Interviewer: The target is a tail assembly chaperone from a prokaryotic dsDNA virus: MKKAKLKVRPDKASGQTFKAFEVEVRELNLQERAELNDKIMDKEVKQNFSFWLSIIKDCTDYSDEELNEYSLEELVQMSSVIIENANKKKLKK

The starting design is a 92-residue minibinder: MKLSKKERRKIIKALIKKYERQLKLFYELEEQRQNGEELSKEKLIALAKDFPEFKEVAKNPGGPNYRKARELVFAFKIRVVVLLSFAQDMLD

Predicted structure:
């Protein structure tokens, strides 16, 4: 399975101070992307810390131990770039 | 009433254009946030036309509303990213 490297940057305006870093994400097949998107659109699910962590676990090979090293603000920014990457279409000319 | 394939594709293409416009506004607001800039009141007002949740923060995007505006931009951006992906898949 092919992996992509994505850059995660802090939101300076919110006072986030973490150093920018890269994450490796698995390229999702059609079924995996559909399941991810269905989870995101499910209005019965609270988008709390456990939710964002589950998104990252679904899309990466990082262990719970590795993910425990990240702050909440890092995890939220990670999940944002991961979701955008999973739903990115080819660039139009 | 059932819509023809041609009529369904026309509706889906219009949705795609709408979602693309909304995403442009979300990304511009996030760029302002990342650059430490004030969030554009004009862009928040434009979003409020489609998303009533933005009406209050669009009146005064600074101070106590700044965090609320940021949270709304993030949540609605993610939703529209997924909706655009769904619409594109339905067209293809």
């Amino acid at each position: 399975m092919k992996k992509a490297k994505l850059k995660v940057r802090p939101d300076k305006a919110s006072g986030q101070t973490f150093k920018a870093f890269e994450v490796e994400v698995r390229e999702l097949n059609l079924q995996e992307r559909a399941e991810l998107n269905d989870k995101i659109m499910d209005k019965e699910v609270k988008q709390n810390f456990s939710f964002w962590l589950s998104i990252i676990k679904d899309c990466t090979d990082y262990s719970d131990e590795e993910l425990n090293e990240y702050s909440l603000e890092e995890l939220v920014q990670m999940s944002s770039v991961i979701i955008e990457n999973a739903n990115k279409k080819k660039l139009k000319k | 009433m059932k819509l023809s394939k041609k009529e369904r594709r026309k509706i889906i293409k219009a949705l795609i254009k709408k979602y693309e416009r909304q995403l442009k506004l979300f990304y511009e607001l996030e760029e302002q946030r990342q650059n430490g800039e004030e969030l554009s009141k004009e862009k928040l007002i434009a979003l409020a036309k489609d998303f009533p949740e933005f009406k209050e923060v669009a009146k005064n995007p600074g101070g106590p509303n700044y965090r609320k505006a940021r949270e709304l931009v993030f949540a609605f951006k993610i939703r529209v990213v997924v909706l655009l992906s769904f619409a594109q898949d339905m067209l293809d």

What is the site like?

Designer: The target's helices offer hydrophobic Ile40, Met41, Trp52, Val76 and Ile83, along with polar Asn37, Ser80 and Asn87 and charged Glu84 and Lys90. The site also includes the stretch from Arg9 to Ser14, partly loop. All structures and binding effects here are computed, not measured.

Interviewer: The first mutant changes Phe74 to Ile in helix 4 of the binder, which starts with no reliable docking position. Does that favour binding or disfavour it?

Designer: Disfavours it, by prediction. The mutant has no reliable position either, so contacts offer no explanation. The start remains the parent sequence, on which mutants are built until one improves on it.

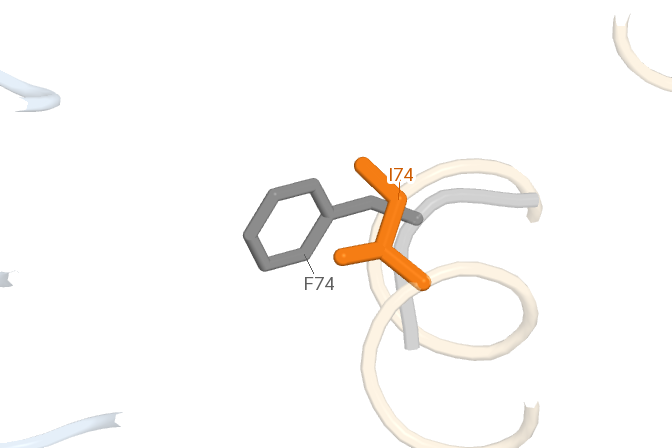
Phe74 to Ile, old binder overlaid on the new pose, with the old side chain gray and the new orange; target residues, otherwise blue, are too distant to draw. Here and below, any dashes link polar atoms that lie close in one sampled model; a bond that most other predictions lack is treated as absent in the text.

Interviewer: Next come Arg33 to Leu and Gln34 to Phe in helix 1, Ala46 to Glu in helix 2, and Phe74 to Ile again. Stronger or weaker?

Designer: Far stronger, as modelled, and this becomes the parent sequence. Leu33 packs against target Ala13 and forms backbone-to-backbone hydrogen bonds with target Lys12 and Ala13. Phe34 rests on target Arg9, Ile74 meets target Val76, and Glu46 makes no lasting contact. The hydrophobic pair in helix 1 may anchor the binder, but no single mutation can be credited.

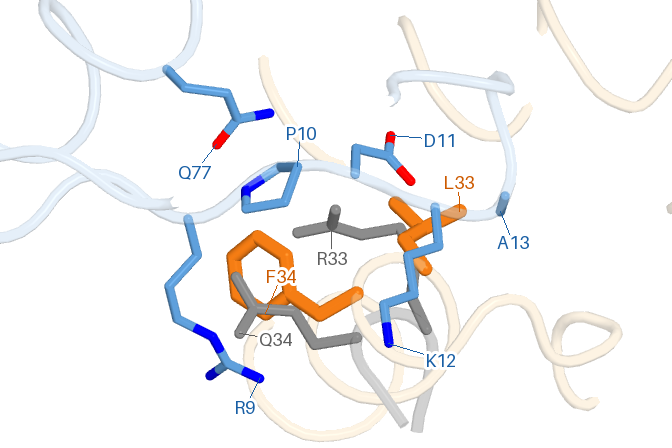
Arg33 to Leu and Gln34 to Phe, with target Arg9 through Ala13 and Gln77.

Interviewer: Assume Leu33 to Arg, at that Ala13 contact, with Ala75 to Ser and Arg79 to Ile in helix 4. Ala75 grazes target Gln47, and Arg79 lies against target Met41. Is binding predicted to drop?

Designer: Yes, sharply, and no dependable binding arrangement remains. Losing leucine's packing could contribute, though the three effects are inseparable.

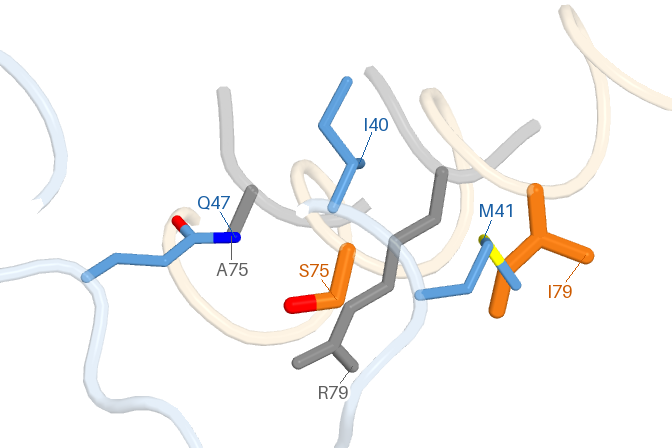
Arg79 to Ile and Ala75 to Ser, overlaid on the earlier pose, with target Ile40, Met41 and Gln47.

Interviewer: Binder Lys77, in helix 4, hydrogen-bonds to target Ser80 and forms a salt bridge with target Glu84. Would weaker binding be expected from Lys77 to Glu?

Designer: Yes, much weaker binding is predicted, and the placement becomes uncertain. Reversing the charge probably turns attraction to Glu84 into repulsion.

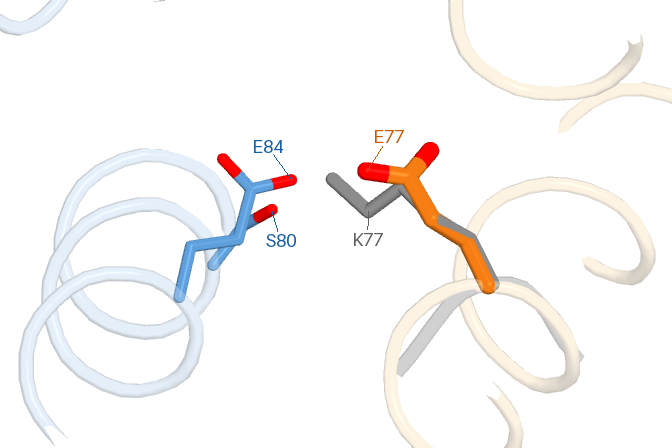
Lys77 to Glu, with target Ser80 and Glu84.

Interviewer: Now Val73 to Asn, Ile78 to Val and Arg79 to Lys, all in helix 4. Val73 has no steady partner, Ile78 touches target Ile40, Trp52 and Ile83, and Arg79 touches target Met41. A gain or a loss?

Designer: A large predicted gain, and all three enter the parent sequence. Asn73 has no steady partner either, Val78 sits against target Ser80 and Ile83, and Lys79 keeps the Met41 contact. Binder Tyr27 now reaches target Glu84, and the backbone of binder Ala75 hydrogen-bonds to target Gln47. Smaller side chains may let the helix settle better, but none is isolated here.

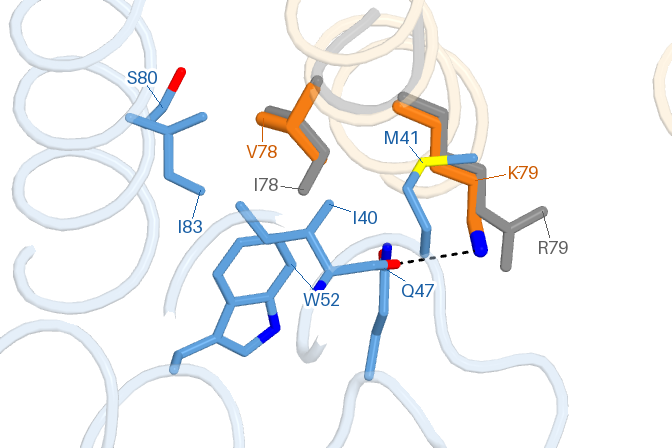
Ile78 to Val and Arg79 to Lys, with target Ile40, Met41, Trp52, Ser80 and Ile83.

Interviewer: Binder Phe34 rests on target Arg9. Does Phe34 to Tyr make a stronger binder?

Designer: No, it is predicted to be far weaker. Tyrosine keeps Arg9 and adds target Pro10 and Asp11, so the contacts don't explain the loss. One possibility is that its hydroxyl gives up water without gaining a good hydrogen bond.

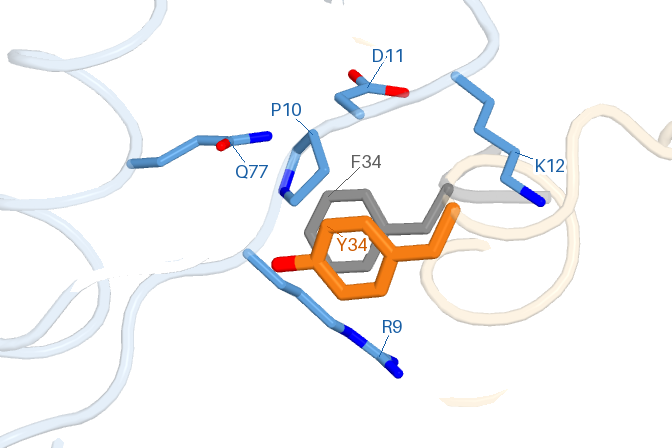
Phe34 to Tyr, with target Arg9, Pro10 and Asp11.

Interviewer: Take Arg70 to Ser, Lys77 to His, Lys79 to Ser and Val81 to His, along helix 4. Arg70 pairs with target Asp11 and touches target Ser14, the lysines hold target Ser80, Glu84 and Met41, and Val81 meets target Glu84 and Asn87. Does this favour binding or disfavour it?

Designer: It strongly disfavours predicted binding, and the binder sits differently. Ser79 touches target Trp52, while the other three have no stable contacts. Losing both salt bridges may matter, but the blame cannot be divided.

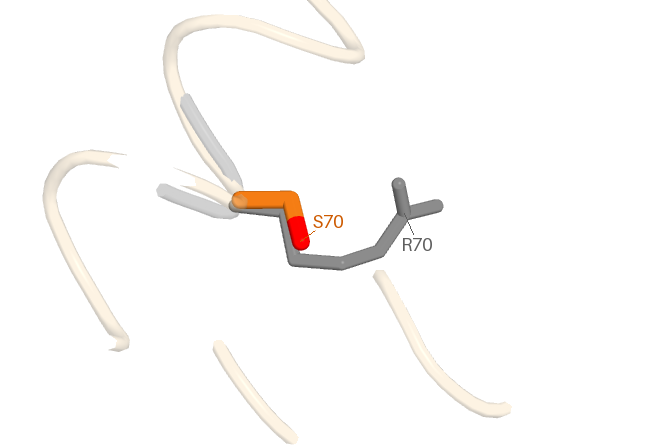
Arg70 to Ser, old binder overlaid on the new pose, with no target residue near enough to draw.

Interviewer: Another mutant combines Phe34 to Tyr, Val78 to Tyr, Lys79 to Arg and Phe86 to Asp. The first three positions cover target Arg9, Ser80, Ile83 and Met41; Phe86, in helix 4, lies on target Asn37 and Met41. Which describes it better, stronger or weaker?

Designer: Much weaker in the prediction, with no clear docking position. Tyr34 is already unfavourable alone. Crowding at 78 and a charge beside the target's methionine could add to that.

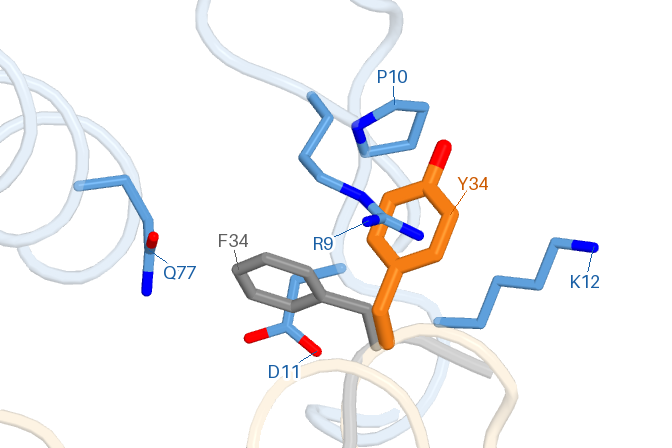
Phe34 to Tyr, overlaid on the earlier pose, with target Arg9 through Lys12.

Interviewer: Assume Glu31 to Asp in helix 1, with Tyr66 to Gln, Lys79 to Tyr and Val81 to Ala in helix 4. Glu31 forms a salt bridge with target Arg9, Tyr66 touches target Ala13, and the others meet target Met41, Glu84 and Asn87. Is binding predicted to drop?

Designer: Yes, steeply, and the binder cannot be placed with confidence. Shorter side chains at 31 and 81 might fall short of their partners, though any of the four could be responsible.

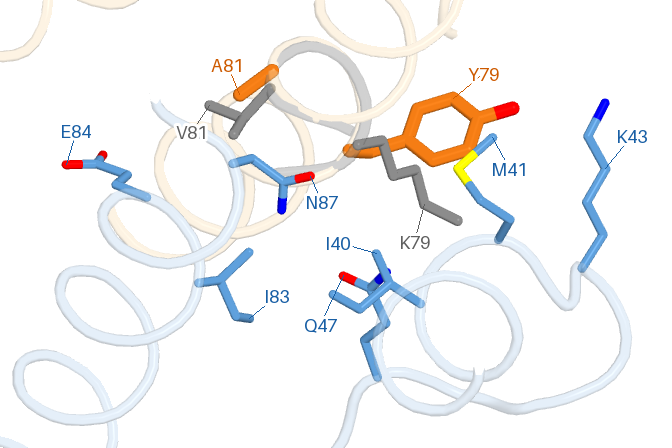
Lys79 to Tyr and Val81 to Ala, with target Met41, Glu84 and Asn87.

Interviewer: Consider Ile74 to Leu, Lys77 to Tyr and Val81 to Ile, where the old residues engage target Val76, Ser80, Glu84 and Asn87. Would this mutant be expected to bind less well?

Designer: Yes, far weaker binding is predicted, without a settled arrangement. Tyrosine cannot replace lysine's salt bridge, which fits the glutamate result at 77, but the reshaped hydrophobic residues may also fit poorly.

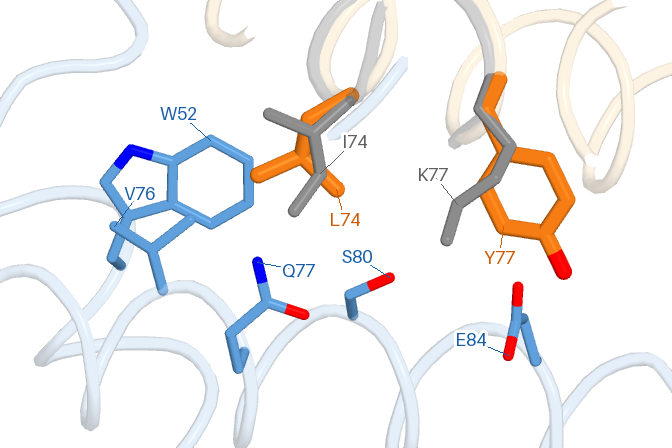
Ile74 to Leu and Lys77 to Tyr, overlaid on the earlier pose, with target Trp52, Val76, Ser80 and Glu84.

Interviewer: Is Phe34 to Ile, at the contact with target Arg9, a gain or a loss?

Designer: A large computed loss. Isoleucine only brushes target Pro10, Asp11 and Lys12. Binder Val78 gains target Trp52, but binder Tyr27, Arg70 and Ala75 lose their respective contacts with target Glu84, Ser14 and Gln47. A flat ring probably lies against arginine better than a branched chain does.

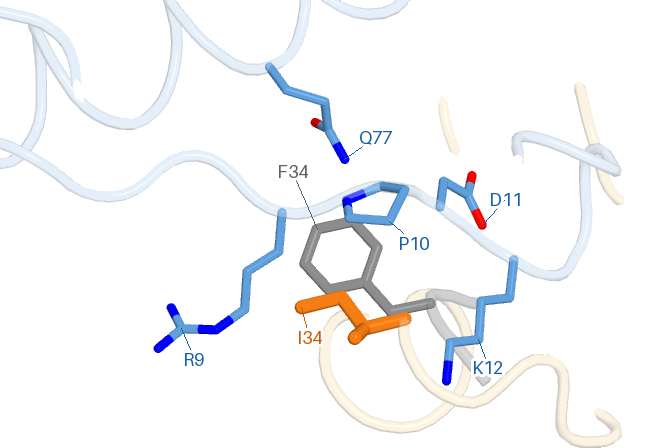
Phe34 to Ile, with target Arg9 through Lys12 and Gln77.

Interviewer: Binder Val82, in helix 4, nestles among target Asn37, Ile40 and Met41. Is the Val82 to Ala mutant stronger?

Designer: No, it is modelled as weaker. Alanine keeps those partners, and binder Ser85 and Asp92 gain polar links to target Asn37 and Lys90. However, binder Lys79, Val81 and Phe86 lose packing against target Met41, Glu84 and Asn37, respectively. Valine's bulk seems to support its neighbours' fit.

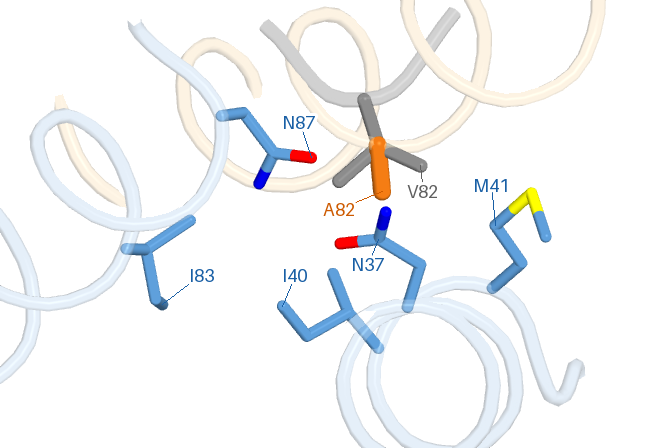
Val82 to Ala, with target Asn37, Ile40 and Met41.

Interviewer: Binder Tyr66 leans on target Ala13. Does Tyr66 to Trp favour binding or disfavour it?

Designer: Disfavours it, the prediction says. The larger ring still touches Ala13 and finds no new partner, so the contacts leave the decline unexplained.

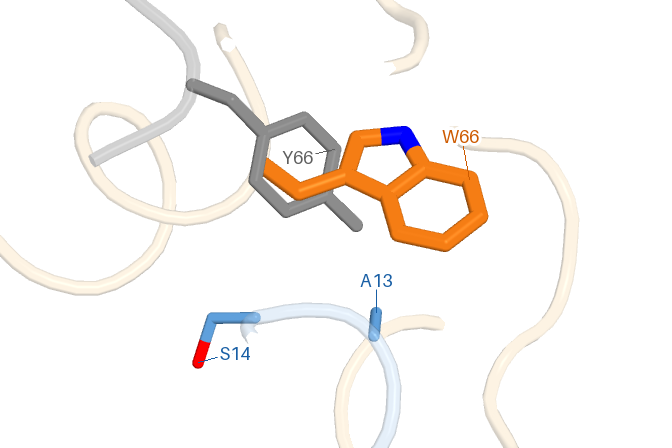
Tyr66 to Trp, with target Ala13 and Ser14.

Interviewer: What about Arg70 to Ser alone? The arginine has its salt bridge to target Asp11 and packs against target Ser14. Stronger or weaker?

Designer: Stronger, by prediction, and Ser70 joins the parent sequence. It hydrogen-bonds to Asp11. Binder Asp92 gains a salt bridge with target Lys90, while binder Tyr27 loses its packing against target Glu84. A compact polar residue may satisfy Asp11 without the cost of immobilising a long side chain. The earlier loss involving Ser70 therefore probably reflects its companion mutations.

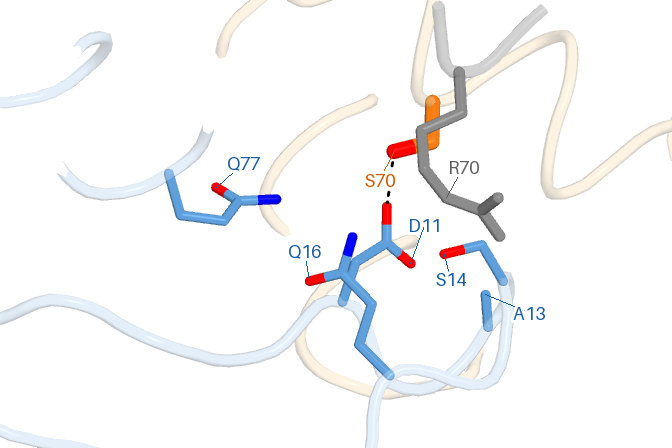
Arg70 to Ser, with target Asp11, Ala13 and Ser14.

Interviewer: Binder Leu33 packs against target Asp11 and Ala13, besides making its backbone hydrogen bonds. Assume Leu33 to Thr. Is binding predicted to drop?

Designer: Yes, greatly. Threonine keeps the backbone bonds and the Ala13 contact but loses Asp11. Binder Asn35, Tyr66 and Ile74 also lose target Arg9, Ser14 and Trp52, respectively. Leucine's larger hydrophobic side chain may help seat both helices.

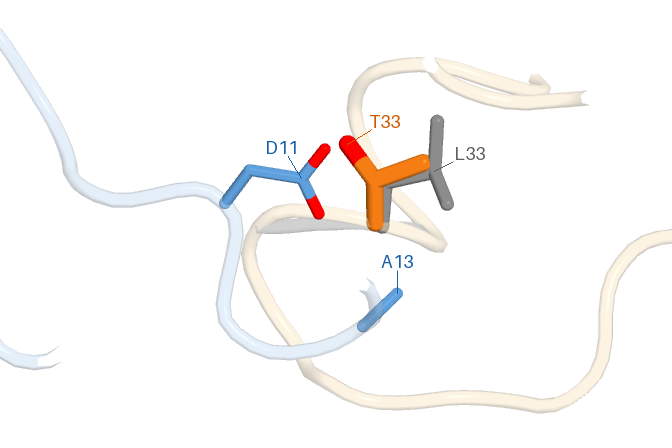
Leu33 to Thr, with target Asp11 and Ala13.

Interviewer: Take Tyr27 to Asn, Leu33 to Met and Phe34 to Arg in helix 1, with Gln88 to Glu in helix 4. Tyr27 skims target Glu84 and Leu91, Leu33 and Phe34 cover target Arg9 through Ala13, and Gln88 touches target Lys90. Would weaker binding be expected?

Designer: Yes, far weaker binding is predicted, with no trustworthy placement. Arg34 might repel target Arg9, although its effect isn't isolated.

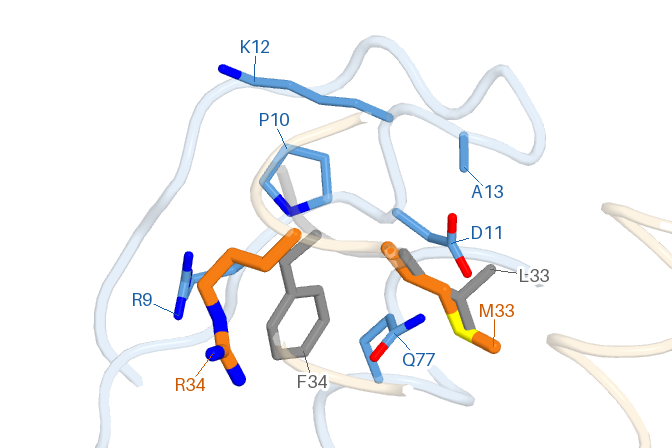
Phe34 to Arg and Leu33 to Met, overlaid on the earlier pose, with target Arg9 through Ala13.

Interviewer: Which design comes out best?

Designer: The parent sequence carrying Leu33, Phe34, Glu46, Ser70, Asn73, Ile74, Val78 and Lys79. It has a confidently modelled interface and is predicted to bind far better than the start: MKLSKKERRKIIKALIKKYERQLKLFYELEEQLFNGEELSKEKLIELAKDFPEFKEVAKNPGGPNYRKASELNIAFKVKVVVLLSFAQDMLD

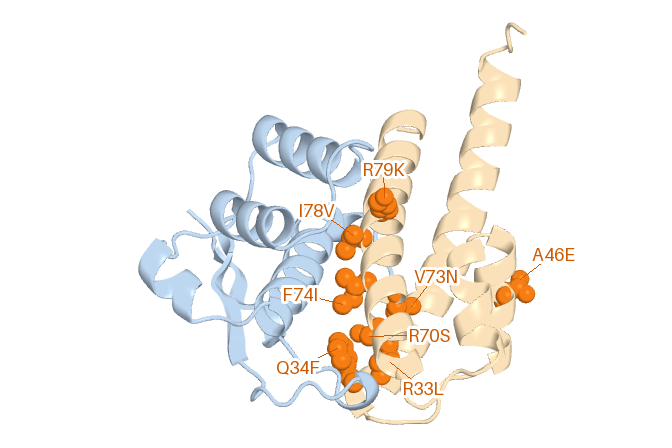
The whole final complex, target pale blue and binder pale orange, with side chains that differ from the start as orange spheres.

Interviewer: What does this target want from a binder?

Designer: The predictions favour two contact regions. Against the target's Arg9 to Ser14 stretch, they favour binder leucine at 33, phenylalanine at 34, tyrosine over tryptophan at 66, and a small hydrogen-bonding serine at 70.

Against the target's helices, they favour a positive lysine at binder position 77, facing target Glu84, and valine over alanine at 82, facing target Ile40 and Met41. Binder Ile74, Val78, Lys79, Val81 and Phe86 supply further packing, though their individual benefits are unproven, and Ile74 alone is unfavourable in the starting design.

The predictions argue against reversing the charge at 77, shrinking 33 or 82, and removing or hydroxylating the ring at 34, even when the replacement touches more of the target.